Client: How does my starting design, a 66-residue minibinder, sit on this bacterial helix-turn-helix transcriptional regulator?

Target: MPPDTDTRRSDCPISFALEIFGDRWTLIVLRDLMLRSRQRYRELLEGDEGIATNVLAERLKRLERRKLITRKRDPADARQFIYLPTELAVSLVPMLVEMIVWGIRTSDKDAGSEFLARFETERDTLISELQAKVRKDADLQ

Starting binder: HSEEEEEEIRDIIIEAIEQLYGYEDELEKMLKEEGDEDSEESKEIKEIIKIIEEIIKILEKYLDEN

Here is the predicted structure of the unmutated complex.
Amino acid sequence: MPPDTDTRRSDCPISFALEIFGDRWTLIVLRDLMLRSRQRYRELLEGDEGIATNVLAERLKRLERRKLITRKRDPADARQFIYLPTELAVSLVPMLVEMIVWGIRTSDKDAGSEFLARFETERDTLISELQAKVRKDADLQ
Amino acid sequence: HSEEEEEEIRDIIIEAIEQLYGYEDELEKMLKEEGDEDSEESKEIKEIIKIIEEIIKILEKYLDEN
Repeated sequence: MPPDTDTRRSDCPISFALEIFGDRWTLIVLRDLMLRSRQRYRELLEGDEGIATNVLAERLKRLERRKLITRKRDPADARQFIYLPTELAVSLVPMLVEMIVWGIRTSDKDAGSEFLARFETERDTLISELQAKVRKDADLQ
Repeated sequence: HSEEEEEEIRDIIIEAIEQLYGYEDELEKMLKEEGDEDSEESKEIKEIIKIIEEIIKILEKYLDEN
């Protein structure tokens, strides 16, 4: 990012967060990386949301610049990268869980009833387990 | 350093291959939606796919040799 630092509309923390993920694709990419274990570019393209190639490429670059993800050569095939969340991205898991729960409750769709039930009885354990799985899949310490 | 520059070039090429596969997939979807495989538009799409595949082959060969 250039040194021109006034990219926000206000000093509100929500305004800051929206400069990073205030579009329809960034949180979907993070969800797929962290909660669906999609690590490869083509795996991210094949998601059920239909993201276009140029949009995915731009969002991955933004996430990398913002230090939410890294990339490294795929140990199974050095002709491609794997994209991995950082600890900063792991810190977003509680927010993603809250968004999922709100979506389940508000959309009146029955999908995720077991997830919702677990959230309502053991929220902190659920979030900790999801974060632990993300760290393990990304080989974070 | 020349090793760092070589690694940067490899990373750029890998990034390009990823996006070329993505564009190929999008063109294949357009071909299915076209419906008329003998149309001029379908023939143009098939030719672009062939060009993309040749570019990928060249880039992958470069990565294998360097």

Consultant: Mostly through its first helix. Binder Ile14 nestles among target Arg73, Arg79, Gln80 and Phe81, acidic side chains pair with the target's basic ones, and Gly22 and Glu26 hydrogen-bond to target Thr53. The second helix reaches target Arg79. All structures and outcomes here are computed, not measured. Each candidate is compared with the parent, the best design so far.

Client: Is p.Ile14Glu with p.Ile17Asp, p.Gln19Val and p.Glu26Thr favourable for binding?

Consultant: Strongly unfavourable, in the prediction. No reliable placement emerges. A charge replacing Ile14 beside target Phe81 may be costly, as may disturbing Glu26's bonds to target Thr53.

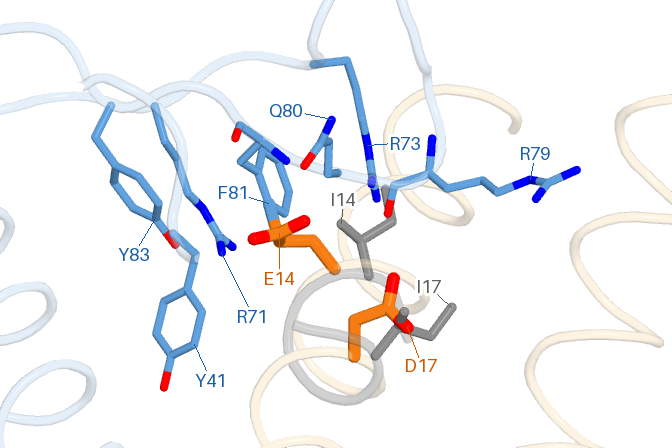
Binder p.Ile14Glu and p.Ile17Asp near target Arg73, Arg79 and Phe81, with old side chains gray, new ones orange and target residues blue. Dashes in these pictures mark polar contacts in a single prediction; some don't hold up in repeat predictions, and the text doesn't count them.

Client: Is p.Ile14Thr with p.Ile17Lys, p.Asp25Glu and p.Glu60Lys worth synthesizing for tighter binding?

Consultant: No, it is predicted to bind far worse. Thr14 hydrogen-bonds to target Arg73 but no longer lies against Arg79. Salt bridges from binder positions 7, 25 and 60 disappear, and Lys17 finds no lasting partner.

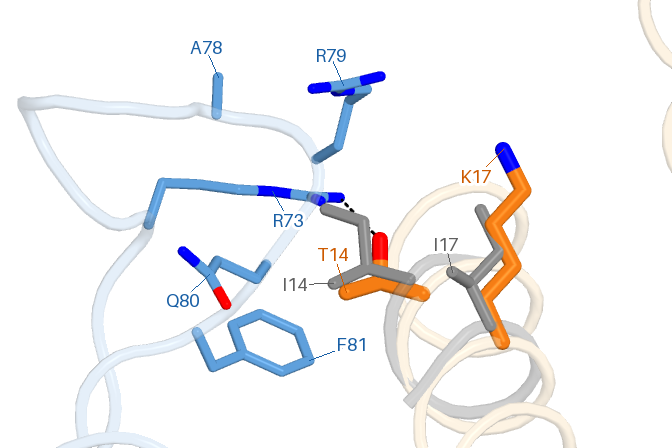
Binder p.Ile14Thr and p.Ile17Lys near target Arg73, Arg79, Gln80 and Phe81.

Client: Should I prioritize p.Asp11Ser with p.Glu18Ser?

Consultant: No, predicted binding falls sharply, with no dependable pose. Asp11 pairs with target Arg73, and Glu18 hydrogen-bonds to target Tyr83 and the Phe81 backbone. Serine probably lacks the charge and reach to replace them.

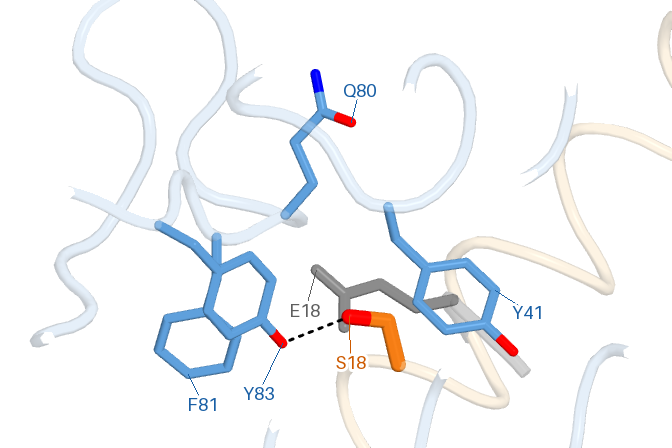
Binder p.Glu18Ser near target Tyr41, Phe81 and Tyr83.

Client: Does p.Arg10Lys with p.Ile17Lys favour binding?

Consultant: Yes, it is predicted to be favourable, and becomes the parent. Lys10 still rests against target Arg73, without the close meeting of positive charges that Arg10 makes. Lys17 lies along target Arg79, which isoleucine only grazes, and binder Tyr21 gains target Leu45. Reduced repulsion and better packing may outweigh the salt bridges lost from binder Asp25 and Glu60.

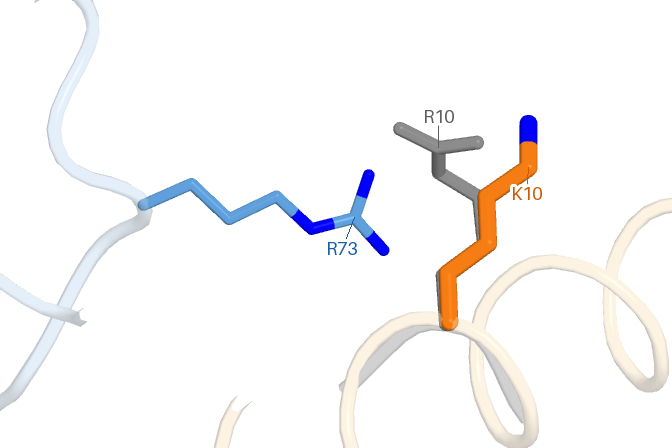
Binder p.Arg10Lys beside target Arg73.

Client: Is p.Tyr21Leu with p.Glu28Lys worth making?

Consultant: No, expect weaker binding. Tyr21 covers target Arg42 and Leu45 and hydrogen-bonds to Glu46, whereas leucine merely brushes Arg42. Position 28 has no stable target contact either way, so the lost tyrosine is the likelier cause.

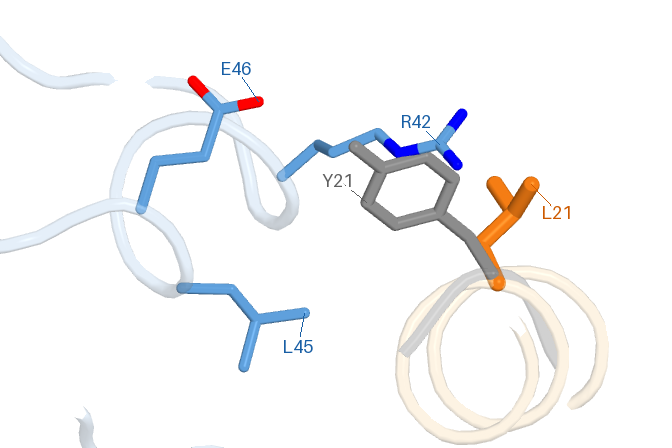
Binder p.Tyr21Leu near target Arg42, Leu45 and Glu46.

Client: What priority should p.Glu18Asp with p.Gln19Leu, p.Asp25Ile and p.Ile55Lys get?

Consultant: Prioritize it; predicted binding rises, and all these mutations carry forward. The shorter Asp18 gives up hydrogen bonds to target Phe81 and Tyr83, stays against Tyr41 and forms a salt bridge with Arg42. Leu19 touches the target only lightly, and Ile25 and Lys55 make no steady contact. The new bridge is a plausible reason, though it is not isolated.

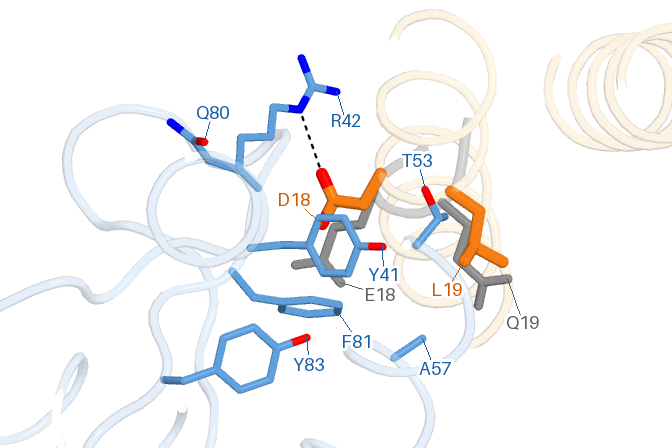
Binder p.Glu18Asp and p.Gln19Leu near target Tyr41, Arg42, Thr53 and Ala57.

Client: Favourable or unfavourable: p.Glu15Arg, p.Asp18Ser, p.Tyr21Arg and p.Glu26Ser?

Consultant: Very unfavourable by prediction, and the binder's position becomes uncertain. The acids pairing with target Arg71 and Arg42 are gone, and the incoming arginines may repel those same residues.

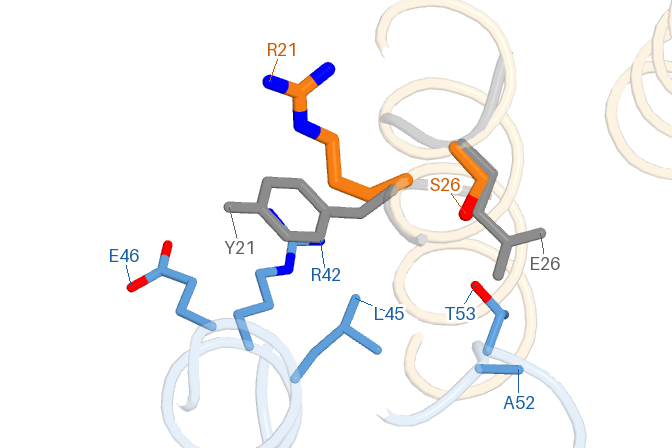
Binder p.Glu26Ser and p.Tyr21Arg, overlaid on the parent's pose, near target Arg42, Glu46 and Thr53.

Client: Does p.Lys17Ala with p.Asp18Glu, p.Tyr21Phe and p.Glu26Leu merit synthesis?

Consultant: No, modelled binding is weaker. Phe21 preserves the packing but lacks the hydroxyl for target Glu46. Leu26 loses target Thr53, Glu18 trades target Arg42 for Tyr83, and Ala17 drops the backbone hydrogen bond that Lys17 makes to Arg42 in this parent. These polar losses probably add up.

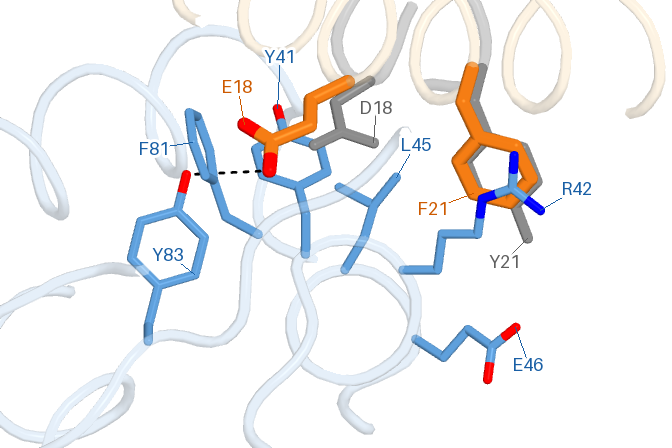
Binder p.Asp18Glu and p.Tyr21Phe near target Arg42, Glu46 and Tyr83.

Client: Should p.Glu7Trp with p.Ile14Ser, p.Glu15Gln and p.Leu19Gln be a priority?

Consultant: No, computed binding drops steeply, without a trustworthy pose. Serine offers little of Ile14's nonpolar bulk, and neither Trp7 nor Gln15 can supply the salt bridges to target Arg73 and Arg71.

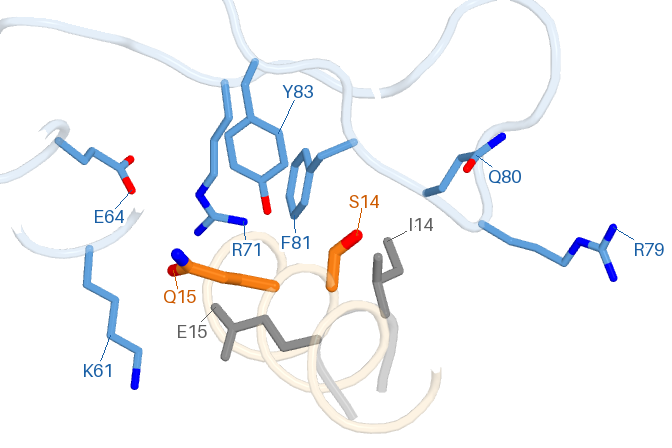
Binder p.Ile14Ser and p.Glu15Gln near target Arg71, Arg79 and Phe81.

Client: How does p.Lys10Phe with p.Asp18Ser, p.Gly22Ala and p.Glu26Lys affect binding?

Consultant: Very unfavourably, the prediction says, leaving the placement unresolved. Ser18 cannot form the salt bridge to target Arg42, while Ala22 and Lys26 may disrupt the close approach to target Thr53. What Phe10 does beside target Arg73 is unclear.

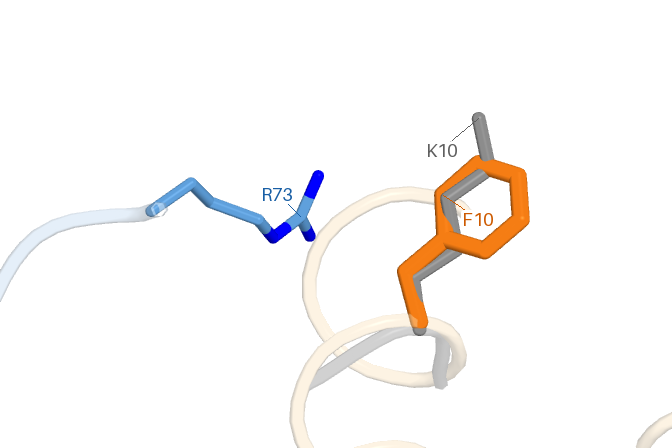
Binder p.Lys10Phe, overlaid on the parent's pose, beside target Arg73.

Client: Would you synthesize p.Lys17Leu with p.Asp18Glu, p.Lys29Arg and p.Ser42Ala?

Consultant: No, it is expected to bind worse. Leu17 loses the backbone bond to target Arg42, and Glu18 again exchanges that arginine for Tyr83. Binder Tyr21 also lets go of target Leu45 and Glu46. Binder Glu60 regains target Arg79, apparently without compensating.

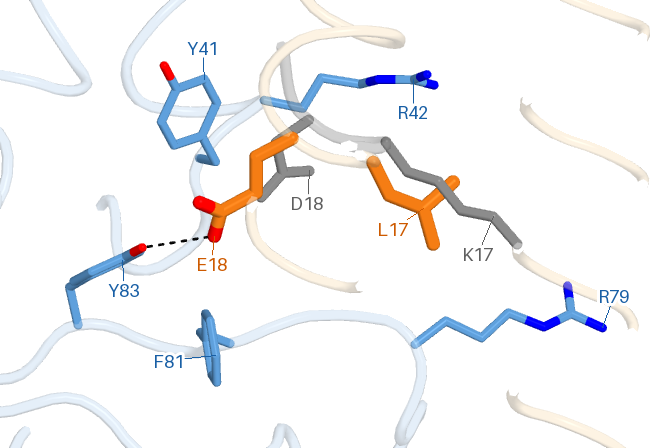
Binder p.Asp18Glu and p.Lys17Leu near target Arg42, Arg79 and Tyr83.

Client: Should I prioritize p.Glu15Asp with p.Gly22Asp, p.Tyr23Arg and p.Glu26Asp?

Consultant: No, predicted binding falls a long way, and no convincing arrangement appears. Binder positions 22, 23 and 26 all meet target Thr53 in the parent. Asp22 may crowd that spot, and Asp26 may be too short to bond there.

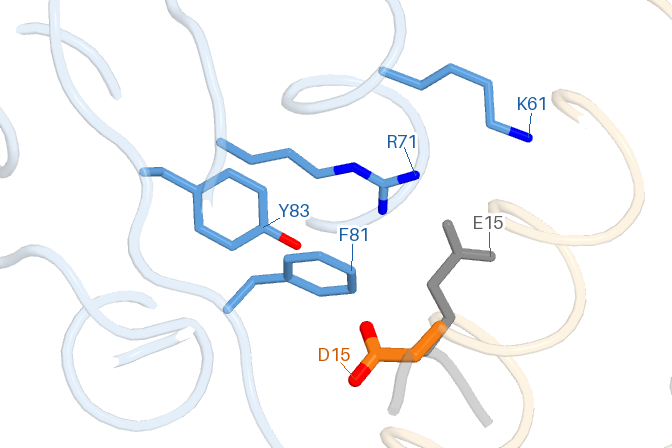
Binder p.Glu15Asp near target Lys61, Arg71 and Phe81.

Client: Is p.Glu15Leu with p.Glu53Lys favourable or unfavourable?

Consultant: Neither; it looks neutral in the prediction, so the parent stays. Leu15 loses the salt bridge to target Arg71 but lies against both it and Phe81, suggesting that packing can substitute for charge here. Binder position 53 has no regular target partner either way.

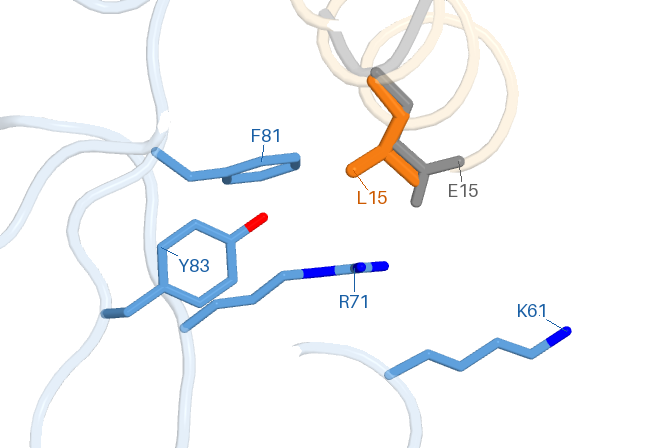
Binder p.Glu15Leu near target Arg71 and Phe81.

Client: Is p.Asp11Glu with p.Glu15Lys, p.Asp18Asn and p.Glu26Leu worth synthesizing?

Consultant: No, expected binding is much weaker, with no credible pose. Lys15 would bring positive charge toward target Arg71, Asn18 lacks the charge for target Arg42, and leucine's side chain cannot hydrogen-bond to target Thr53.

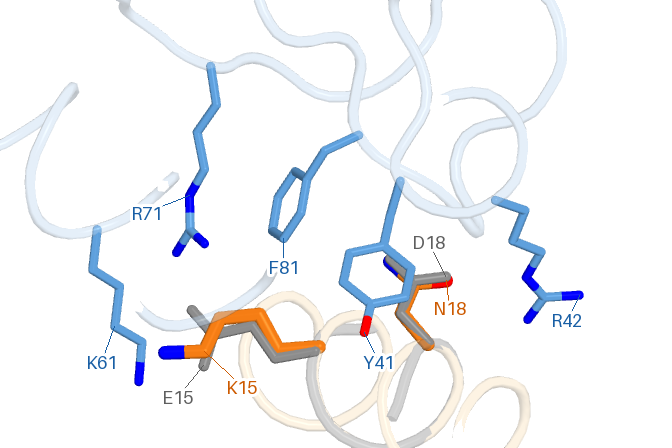
Binder p.Glu15Lys and p.Asp18Asn, overlaid on the parent's pose, near target Arg71 and Arg42.

Client: Where should p.Ile14Phe with p.Glu15Lys, p.Lys17Ile and p.Tyr23Leu come in my priorities?

Consultant: Low; predicted binding falls. The binder adopts another pose, with Phe14 on target Arg42 and Leu45. Lys15 pairs with target Asp77 but sits near the positive Arg79, Ile17 meets target Tyr41, and Leu23 loses target Thr53. The ring may fit poorly in Ile14's niche.

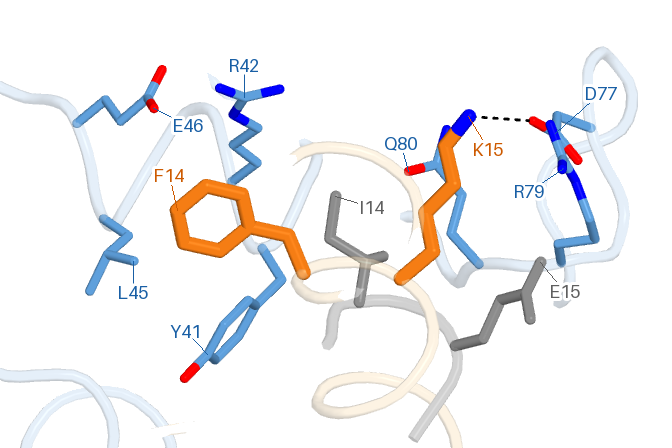
Binder p.Ile14Phe and p.Glu15Lys, with the parent overlaid on this candidate's pose, near target Arg42, Leu45, Asp77 and Arg79.

Client: Is p.Glu7Ala with p.Asp18Asn, p.Gly22Asp and p.Glu26Tyr favourable?

Consultant: It is predicted to be highly unfavourable, and the binder cannot be placed with confidence. The acids for target Arg73 and Arg42 are removed, and larger residues at 22 and 26 may obstruct the approach to target Thr53.

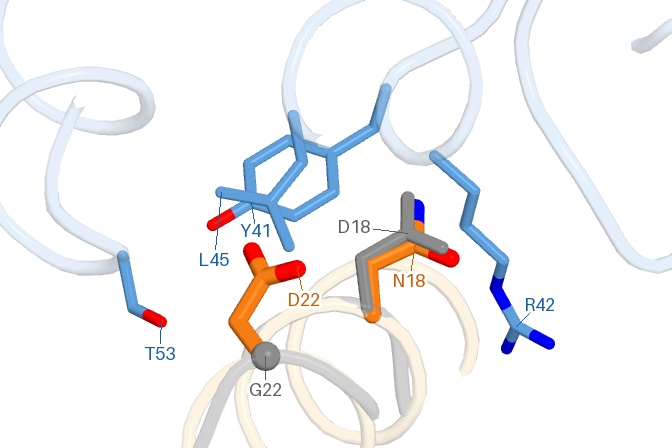
Binder p.Gly22Asp and p.Asp18Asn, overlaid on the parent's pose, near target Arg42 and Thr53.

Client: Is p.Lys17Glu with p.Gly22Asp worth making?

Consultant: No, it is modelled to bind far worse, with no settled pose. Gly22's backbone bonds to target Thr53, and every candidate adding a side chain there fares badly, which suggests little room. Reversing the charge at 17, beside target Arg42, may also contribute.

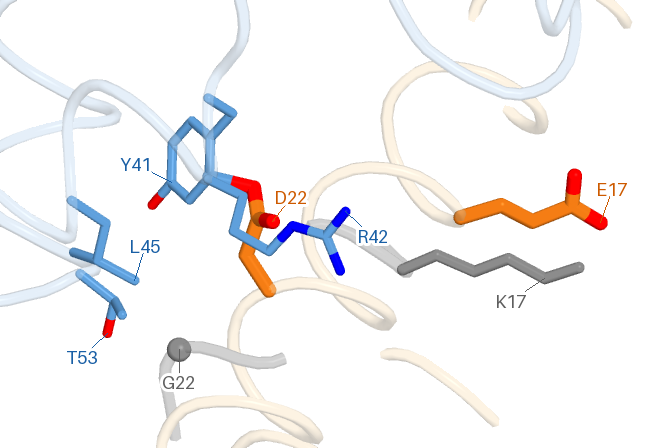
Binder p.Lys17Glu and p.Gly22Asp near target Arg42 and Thr53.

Client: Which design comes out best overall?

Consultant: The one carrying p.Arg10Lys, p.Ile17Lys, p.Glu18Asp, p.Gln19Leu, p.Asp25Ile and p.Ile55Lys. Its interface is confidently modelled, and its predicted binding is far better than the starting design's.

Final binder: HSEEEEEEIKDIIIEAKDLLYGYEIELEKMLKEEGDEDSEESKEIKEIIKIIEEKIKILEKYLDEN

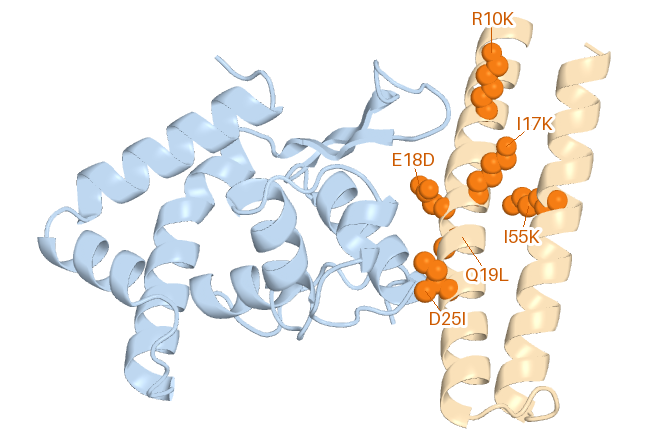
The whole final complex, with the target pale blue, the binder pale orange and side chains that differ from the start as orange spheres.

Client: What does this target want from a binder?

Consultant: The predictions favour one helix bringing acids to the target's arginines: Glu7 and Asp11 for Arg73, Asp18 for Arg42, and Glu15 for Arg71, although leucine also serves at 15. They favour Ile14 against target Phe81, and Tyr21 for both its ring on target Arg42 and Leu45 and its hydroxyl toward Glu46. At target Thr53, they favour tiny Gly22, the packing of Tyr23 and the hydrogen bonds of Glu26. Lysines at binder positions 10 and 17 do well together.

Because mutations come in groups, these individual preferences are inferences. The predictions argue against polar or aromatic replacements at 14, positive charge at 15, a neutral residue at 18, any side chain at 22, and giving up Tyr21 or Glu26.